Oily and charged side chains lie side by side on this site of the COX assembly mitochondrial protein from Endopterygota. Its helices present a tryptophan and phenylalanines among glutamates, an arginine and a lysine. A binder has to cover the nonpolar surface without stranding those charges away from water or a partner.

The target sequence: MSLEQQPAVDPHNPHGLGDPNDTRLRKVEREVLIPKIMRDRAKTEFCSKEVADFQECCKASSILMVATCRKQNSALKECLTQWYQNEAFKEECKQIYLQERADYRSTGIPKKHRLEKL

The starting binder, a nanobody: QVQLQESGGGLVQPGSSLRLSCAASGFEIEIYNMHWVRQAPGKGPEWVSIIGYNDGKTNYATSVKGRFSISRDNPSKTLYLQMNSLRPEDSAVYYCARSGGGSRHLSPGLAGIAYRGQGTQVTVSS

Modelled complex:
Amino acid sequence: MSLEQQPAVDPHNPHGLGDPNDTRLRKVEREVLIPKIMRDRAKTEFCSKEVADFQECCKASSILMVATCRKQNSALKECLTQWYQNEAFKEECKQIYLQERADYRSTGIPKKHRLEKL
Amino acid sequence: QVQLQESGGGLVQPGSSLRLSCAASGFEIEIYNMHWVRQAPGKGPEWVSIIGYNDGKTNYATSVKGRFSISRDNPSKTLYLQMNSLRPEDSAVYYCARSGGGSRHLSPGLAGIAYRGQGTQVTVSS
């Protein structure tokens, strides 16, 4: 009697999660997931000075900090808007998402259990 | 994966010109500040030039201003350094470099550089 039977790994769908090499995007990926990457990266990587300047102003201000820190808030909004509209930035964020999805589909390991950072 | 590969170095006589190339992969070159840095034997790294993201504004170290020209070709993801009127003191390993977490702020000098390539040797000898 054989007690061991190991299923063959399908290289085009190794964990039932989809083809790691597929580059097509679903609507939710295009309209929700990739834009979330764009927002997070714009704030932390590309507009980090403007975020810090606004935060410093807010620390020094009263409960009316948006009105008091108008210049800092405007600079932050302008920086974020510039990056949200930048086509090369959108393309880079799309490629980051596709790589994360390919890694997930290849290994079966969700992003939250990986220690890899940008 | 961010990768930078320099090429175009060599042995030349004083007064000669060289053009260095840097092939980039794993990122969109036009959204980062890109730099050239050099390091001569026995010396620390020396910042040479920057080209700013988006608008392409350039700046140069005073030692090379007027002789060197930085440029880029975004579709091919390639950065260039045109070096004219080369002098023996320009001899160094030249590195292509990219800024870290992107900022609209230009940071001339070595601060803010997060990635560099393996370098290409330029030797100017009489």
């Amino acid at each position: 009697m054989s007690l061991e039977q190991q299923p063959a790994v399908d290289p085009h769908n190794p964990h039932g999660l989809g083809d790691p090499n597929d580059t097509r995007l679903r609507k939710v990926e295009r309209e929700v997931l990739i834009p979330k990457i764009m927002r997070d990266r714009a704030k932390t990587e590309f507009c980090s000075k403007e975020v810090a300047d606004f935060q410093e102003c807010c620390k020094a201000s009263s409960i009316l900090m948006v009105a008091t820190c108008r210049k800092q808030n405007s600079a932050l909004k302008e920086c974020l808007t510039q990056w949200y509209q930048n086509e090369a930035f959108k393309e880079e964020c799309k490629q980051i998402y596709l790589q994360e999805r390919a890694d997930y589909r290849s290994t079966g390991i969700p992003k939250k259990h990986r220690l890899e950072k940008l | 994966q961010v990768q930078l590969q320099e090429s175009g170095g060599g042995l030349v006589q004083p007064g000669s010109s060289l053009r260095l190339s840097c092939a980039a992969s794993g990122f969109e070159i036009e959204i980062y500040n890109m730099h050239w840095v050099r390091q001569a034997p026995g010396k620390g790294p020396e910042w040479v030039s920057i080209i700013g993201y988006n608008d392409g504004k350039t700046n140069y170290a005073t030692s090379v201003k007027g002789r060197f020209s930085i440029s880029r070709d975004n579709p091919s993801k390639t950065l260039y350094l045109q070096m004219n009127s080369l002098r023996p003191e320009d001899s160094a390993v030249y590195y292509c470099a990219r800024s870290g977490g992107g900022s609209r702020h230009l940071s001339p000098g070595l601060a803010g550089i997060a990635y560099r390539g393996q370098g290409t040797q330029v030797t100017v000898s009489s």

Nothing was measured in a lab: all structures and effects on binding are computed predictions. At each step a script made one swap in the parent, meaning the best design so far, and the variant was ranked against it. Residues are numbered sequentially along each chain rather than by an antibody scheme, and the nanobody's binding loops are called CDR1, CDR2 and CDR3.

## Step 1: I31M

Carrying I31M, the binder formed a weaker predicted interaction with the target than the parent did. In CDR1, I31 had nestled against the target's F46, W83, A88, F89 and E92, a largely nonpolar cluster. The methionine variant could not be placed reliably, so its contacts are unknown. Methionine is also hydrophobic, but it is longer and more flexible, and may have suited the space less well than branched isoleucine. The starting design remained the parent.

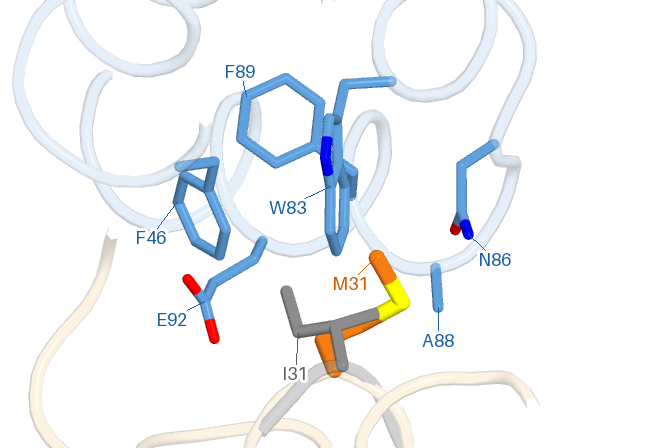
I31M laid onto the parent's pose, with the old side chain in gray, the new one in orange, and target residues including F46, W83 and F89 in blue. These views use one predicted model apiece and draw its polar contacts as dashes; the description keeps to bonds found in a majority of the models.

## Step 2: E28Y

For the E28Y variant, the interface was predicted to bind better. The CDR1 glutamate had rested against the target's A88 and E92, with a backbone hydrogen bond to E92. Tyrosine kept all of that and also reached E91. The swap removed a negative charge beside acidic target residues and supplied a broad ring to lie along the helix, and either could have helped. This variant became the parent.

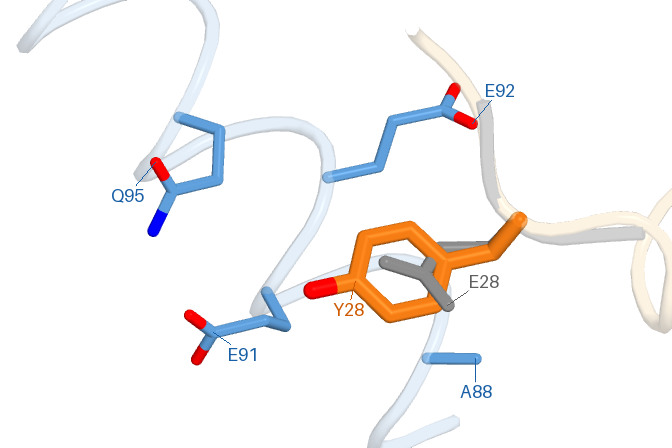
E28Y beside the target's A88, E91, E92 and Q95.

## Step 3: G102P

With G102P in place, the modelled binder appeared to fall far short of the parent. In the parent, G102 of CDR3 only grazed the target's E45, F46 and W83, and with proline no trustworthy pose emerged. Proline adds bulk, restricts the backbone and removes its amide hydrogen, so the loop may have lost its ability to lie close to the target. Glycine stayed.

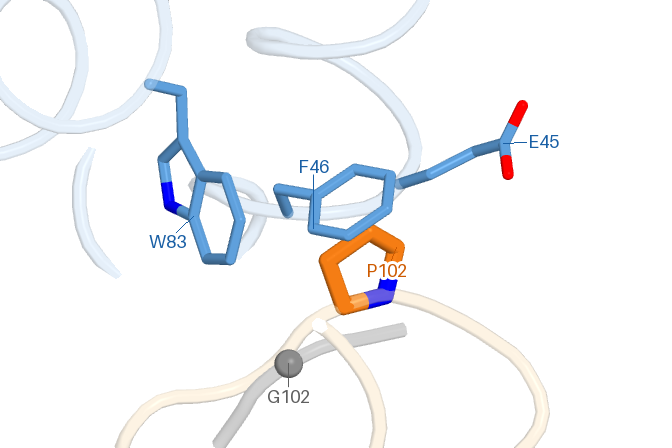
G102P overlaid on the parent's pose, near the target's E45, F46 and W83.

## Step 4: Y53P

When Y53P was assessed, the binder outperformed the parent in the prediction. Y53, in CDR2, had leaned on the target's W83 and hydrogen-bonded to Q82. Proline gave up that bond but stayed against W83. Elsewhere, the binder's N54 gained a hydrogen bond to the target's N86, and the binder's R104 came to rest on Q82. A compact, rigid residue may have shaped the loop to its neighbors' benefit. Y53P was carried forward alongside E28Y.

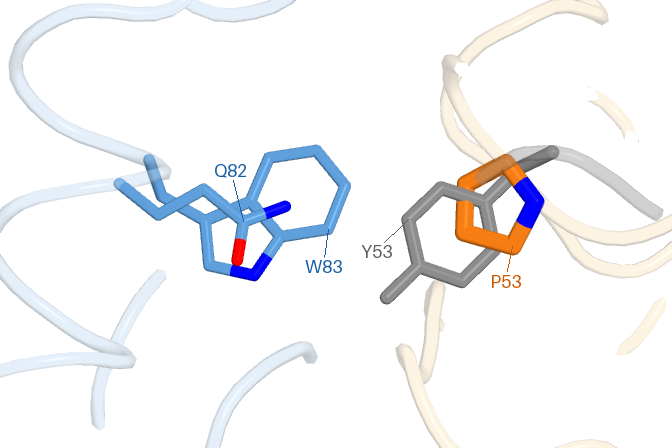
Y53P with the target's Q82 and W83.

## Step 5: S103M

The computed call for S103M was that binding went down. This CDR3 serine had brushed the target's F46, while methionine brushed E45 instead. Such faint contacts do little to explain the loss, though the larger side chain evidently found no snug place on the target. The parent was kept.

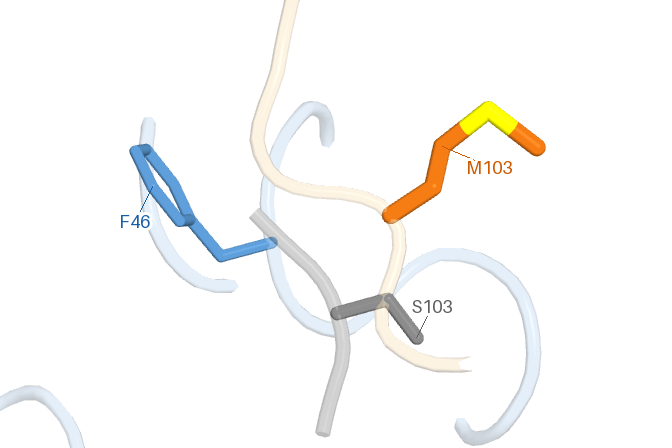
S103M near the target's F46.

## Step 6: I31S

I31S likely disfavored complex formation, and by a large predicted margin. Where isoleucine had fitted against the target's F46, W83, A88, F89 and E92, the serine variant gave no dependable arrangement. A small polar side chain would probably leave those aromatic rings poorly covered. Together with the methionine result, this suggested that both oiliness and shape mattered here, and I31 stayed.

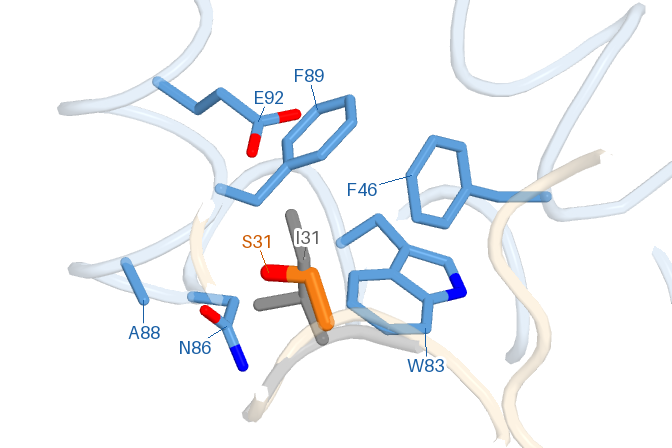
I31S laid onto the parent's pose, among the target's F46, W83, A88 and F89.

## Step 7: F27Y

Carrying F27Y, the binder was predicted to interact far more weakly than the parent. Both the old and the new CDR1 residue made only glancing contact with the target's E92, so the interface contacts do not account for the drop. One possibility is that F27 supported the loop from within, where an added hydroxyl was hard to accommodate. The swap was dropped.

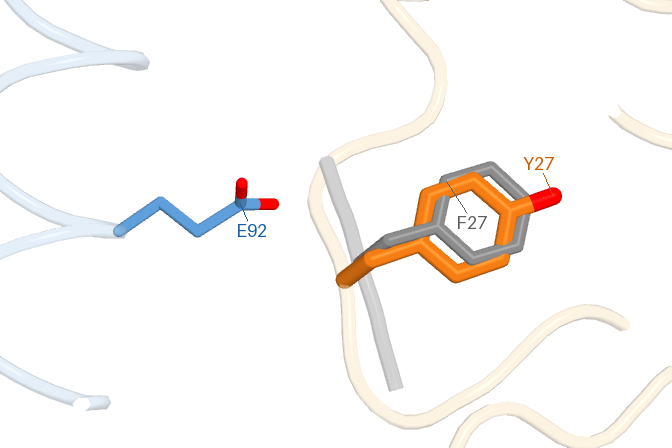
F27Y and the target's E92.

## Step 8: G102V

For the G102V variant, the modelled interface bound far worse. Glycine had skimmed the target's E45, F46 and W83, and the valine variant, like the proline one, could not be positioned with confidence. Valine retains its amide hydrogen, so the loss of that atom cannot explain both results. A need for glycine's small size or backbone freedom would fit both. The parent was unchanged.

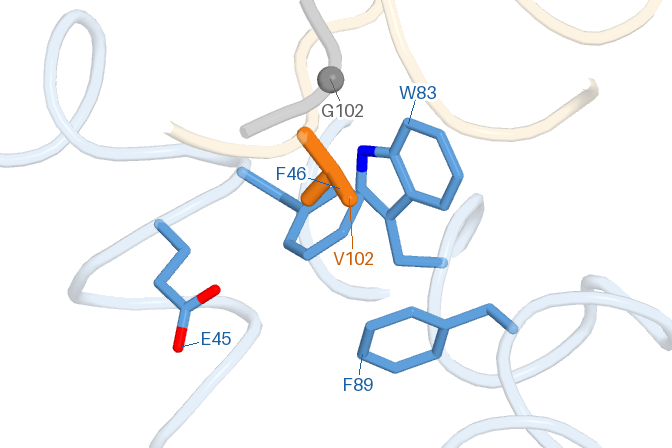
G102V overlaid on the parent's pose, with the target's E45, F46, W83 and F89.

## Step 9: P53M

With P53M in place, the binder appeared to underperform the parent in the computed ranking. Methionine still lay against the target's W83, but the binder's I31 lost its contact with the target's F46, and the binder's R104 lost Q82. Proline had now ranked above both tyrosine and methionine, although each touched W83. Its advantage plausibly lay in how it seated the surrounding loops, and it was retained.

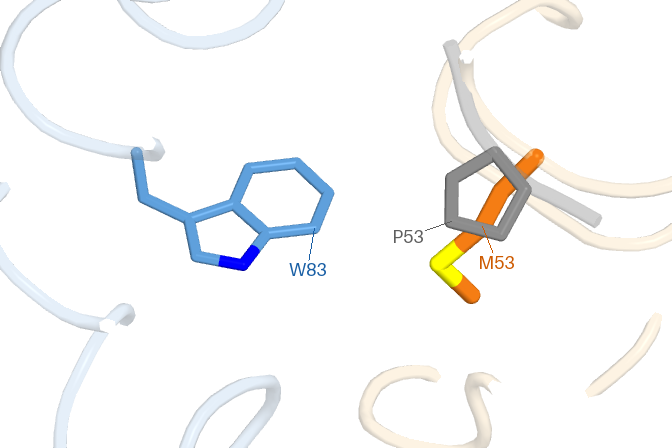
P53M beside the target's W83.

## Step 10: Y28G

Y28G was predicted to disfavor complex formation strongly. Tyrosine had covered the target's A88, E91 and E92, and without it the binder's placement became uncertain. Glycine could in principle still make the backbone hydrogen bond to E92, but it offers no side chain for packing and may also have loosened CDR1. Y28 stayed.

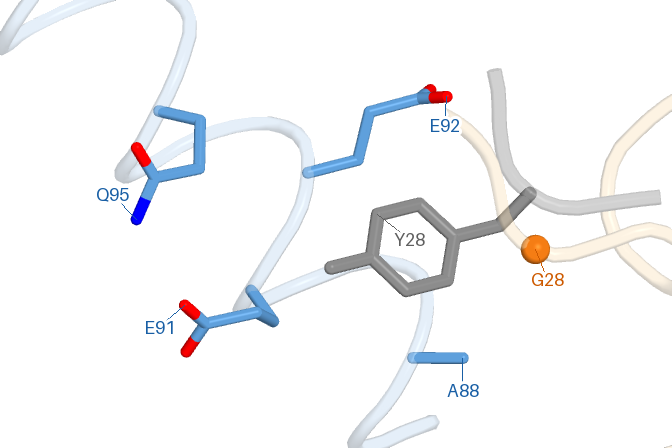
Y28G laid onto the parent's pose, next to the target's A88, E91, E92 and Q95.

## Step 11: G100K

For G100K, the call was that predicted binding went up. This CDR3 glycine had scarcely reached the target's E45, whereas lysine lay against it. Lysine offers a long chain for packing and a positive charge to complement glutamate, a likely reason for the gain even though no salt bridge was identified. The binder's R104 lost its contact with the target's Q82, so that contact was apparently dispensable. G100K joined E28Y and Y53P in the parent.

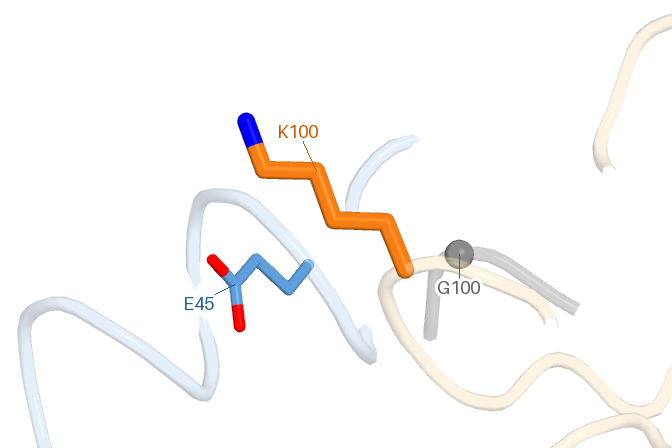
G100K with the target's E45.

## Step 12: Y28N

Y28N likely made complex formation less favorable, according to the prediction. Asparagine preserved the backbone hydrogen bond to the target's E92 but lost tyrosine's packing against A88, E91 and E92. The binder's E30 also slipped off A88. The backbone bond alone seemed insufficient, pointing to a real contribution from the ring's surface. The parent stood.

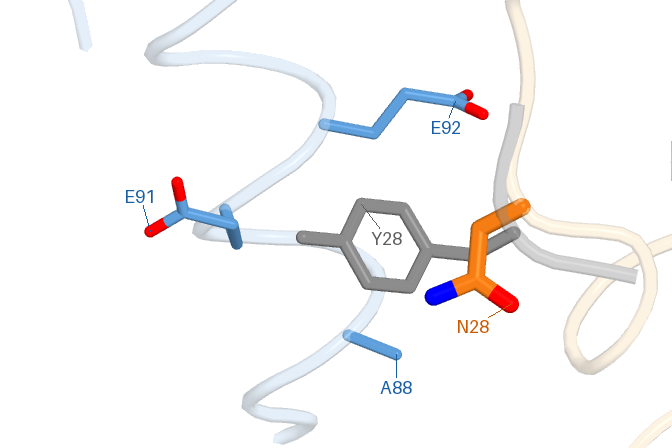
Y28N near the target's A88, E91 and E92.

## Step 13: Y28F

Carrying Y28F, the binder formed a predicted interaction that roughly matched the parent's. Phenylalanine reproduced the packing on the target's A88, E91 and E92, as well as the backbone hydrogen bond to E92. The ring therefore seemed to do the work, with little help from tyrosine's hydroxyl. With no clear gain, the parent kept Y28.

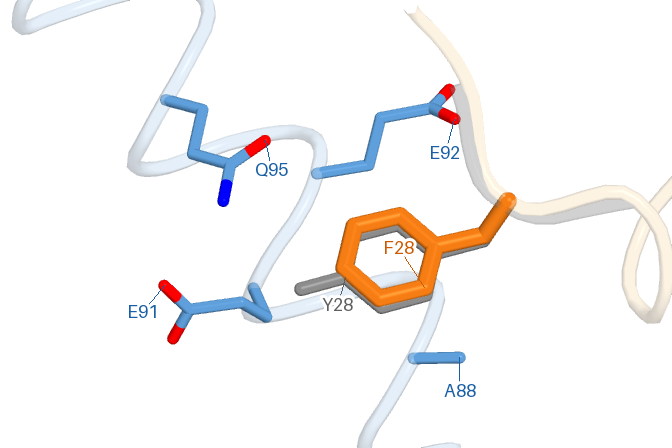
Y28F alongside the target's A88, E91, E92 and Q95.

## Step 14: I31V

For the I31V variant, the interface was computed to bind worse. Valine, one carbon smaller, still met the target's F46, W83, A88 and F89 but no longer reached E92. Over in CDR3, the binder's H105 lost its packing against the target's K49. A branched hydrophobic residue seemed enough to preserve the pose, while isoleucine's extra reach probably completed the fit. I31 was kept.

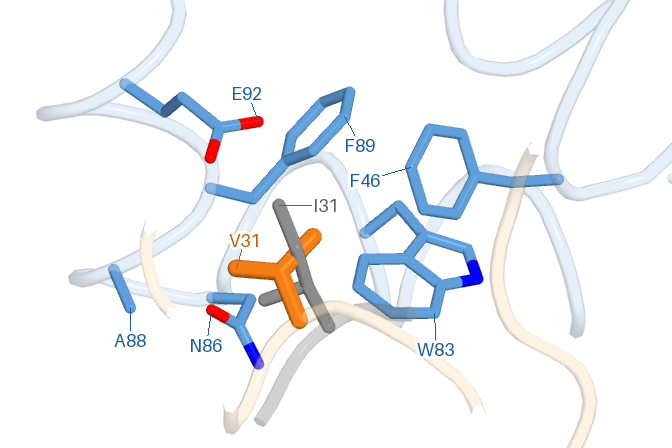
I31V among the target's F46, W83, A88, F89 and E92.

## Step 15: N54H

With N54H in place, the modelled binder appeared to be about level with the parent. Asparagine, in CDR2, had hydrogen-bonded to the target's N86. Histidine bonded to Q82 instead and rested against Q82 and W83. One set of contacts seemed to compensate for the other, and the added packing brought no clear benefit. N54 remained.

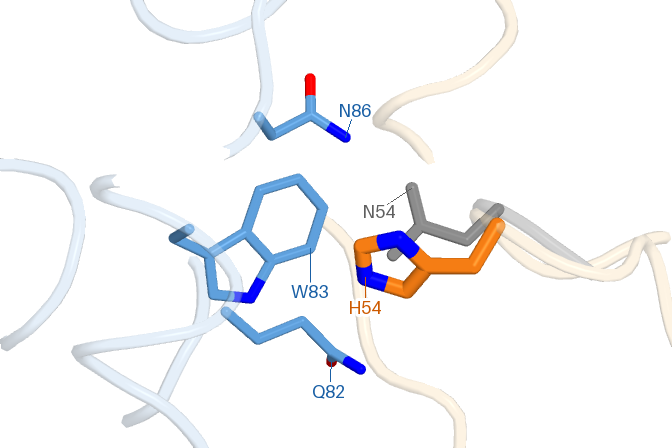
N54H with the target's Q82, W83 and N86.

## Step 16: F27L

When F27L was assessed, the binder underperformed the parent in predicted binding. Leucine, like phenylalanine, only grazed the target's E92, so contacts again offered no explanation. A role in supporting CDR1 would fit both swaps at this position, with nonpolar leucine an imperfect substitute and tyrosine's hydroxyl more disruptive. F27 stayed.

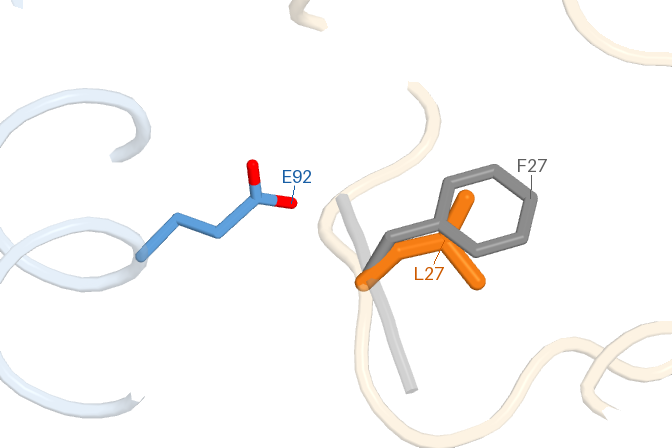
F27L near the target's E92.

## The final design

The best design overall was the variant from step 11, carrying E28Y, Y53P and G100K. Its predicted binding ranked far above that of the start, though confidence in its modelled interface was only moderate.

The final sequence: QVQLQESGGGLVQPGSSLRLSCAASGFYIEIYNMHWVRQAPGKGPEWVSIIGPNDGKTNYATSVKGRFSISRDNPSKTLYLQMNSLRPEDSAVYYCARSKGGSRHLSPGLAGIAYRGQGTQVTVSS

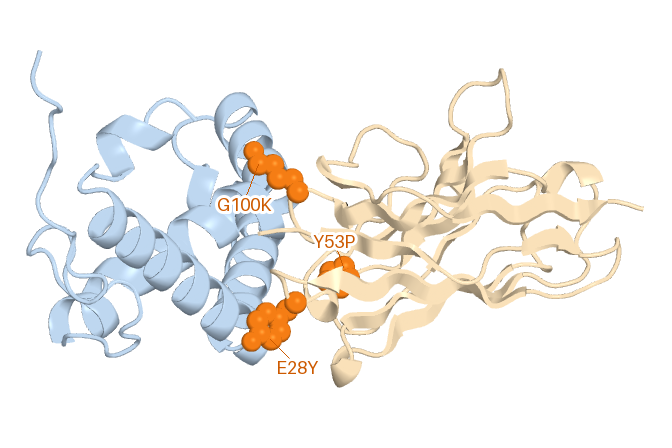
The whole final complex, with the target in pale blue, the binder in pale orange and the side chains that differ from the start as orange spheres.

## What this target wants

The predictions favored an interface built around the binder's CDR1. Position 31 did best with isoleucine against the target's F46, W83 and F89. Position 28 favored an aromatic ring, tyrosine or phenylalanine, across the target's A88, E91 and E92. The binder's Y32 hydrogen-bonded to the target's R41 and E92, and its E30 touched A88, but neither was varied.

In CDR2, the predictions preferred compact proline at 53, against the target's W83, and accepted either asparagine or histidine as a hydrogen-bonding residue at 54. In CDR3, they favored lysine at 100 beside the target's E45, and glycine at 102, whose backbone bonded to that of E45 in the final model. The binder's H105, also never varied, rested on the target's K49 and hydrogen-bonded to E50.

The swaps to avoid most, by these predictions, were serine at binder position 31, glycine at 28, proline or valine at 102, and tyrosine at 27. Methionine at 31, 53 or 103, valine at 31, asparagine at 28 and leucine at 27 carried smaller but plain costs. Light contact with the target did not make a position safe to change: the binder's F27 hardly met it, yet both replacements lowered predicted binding.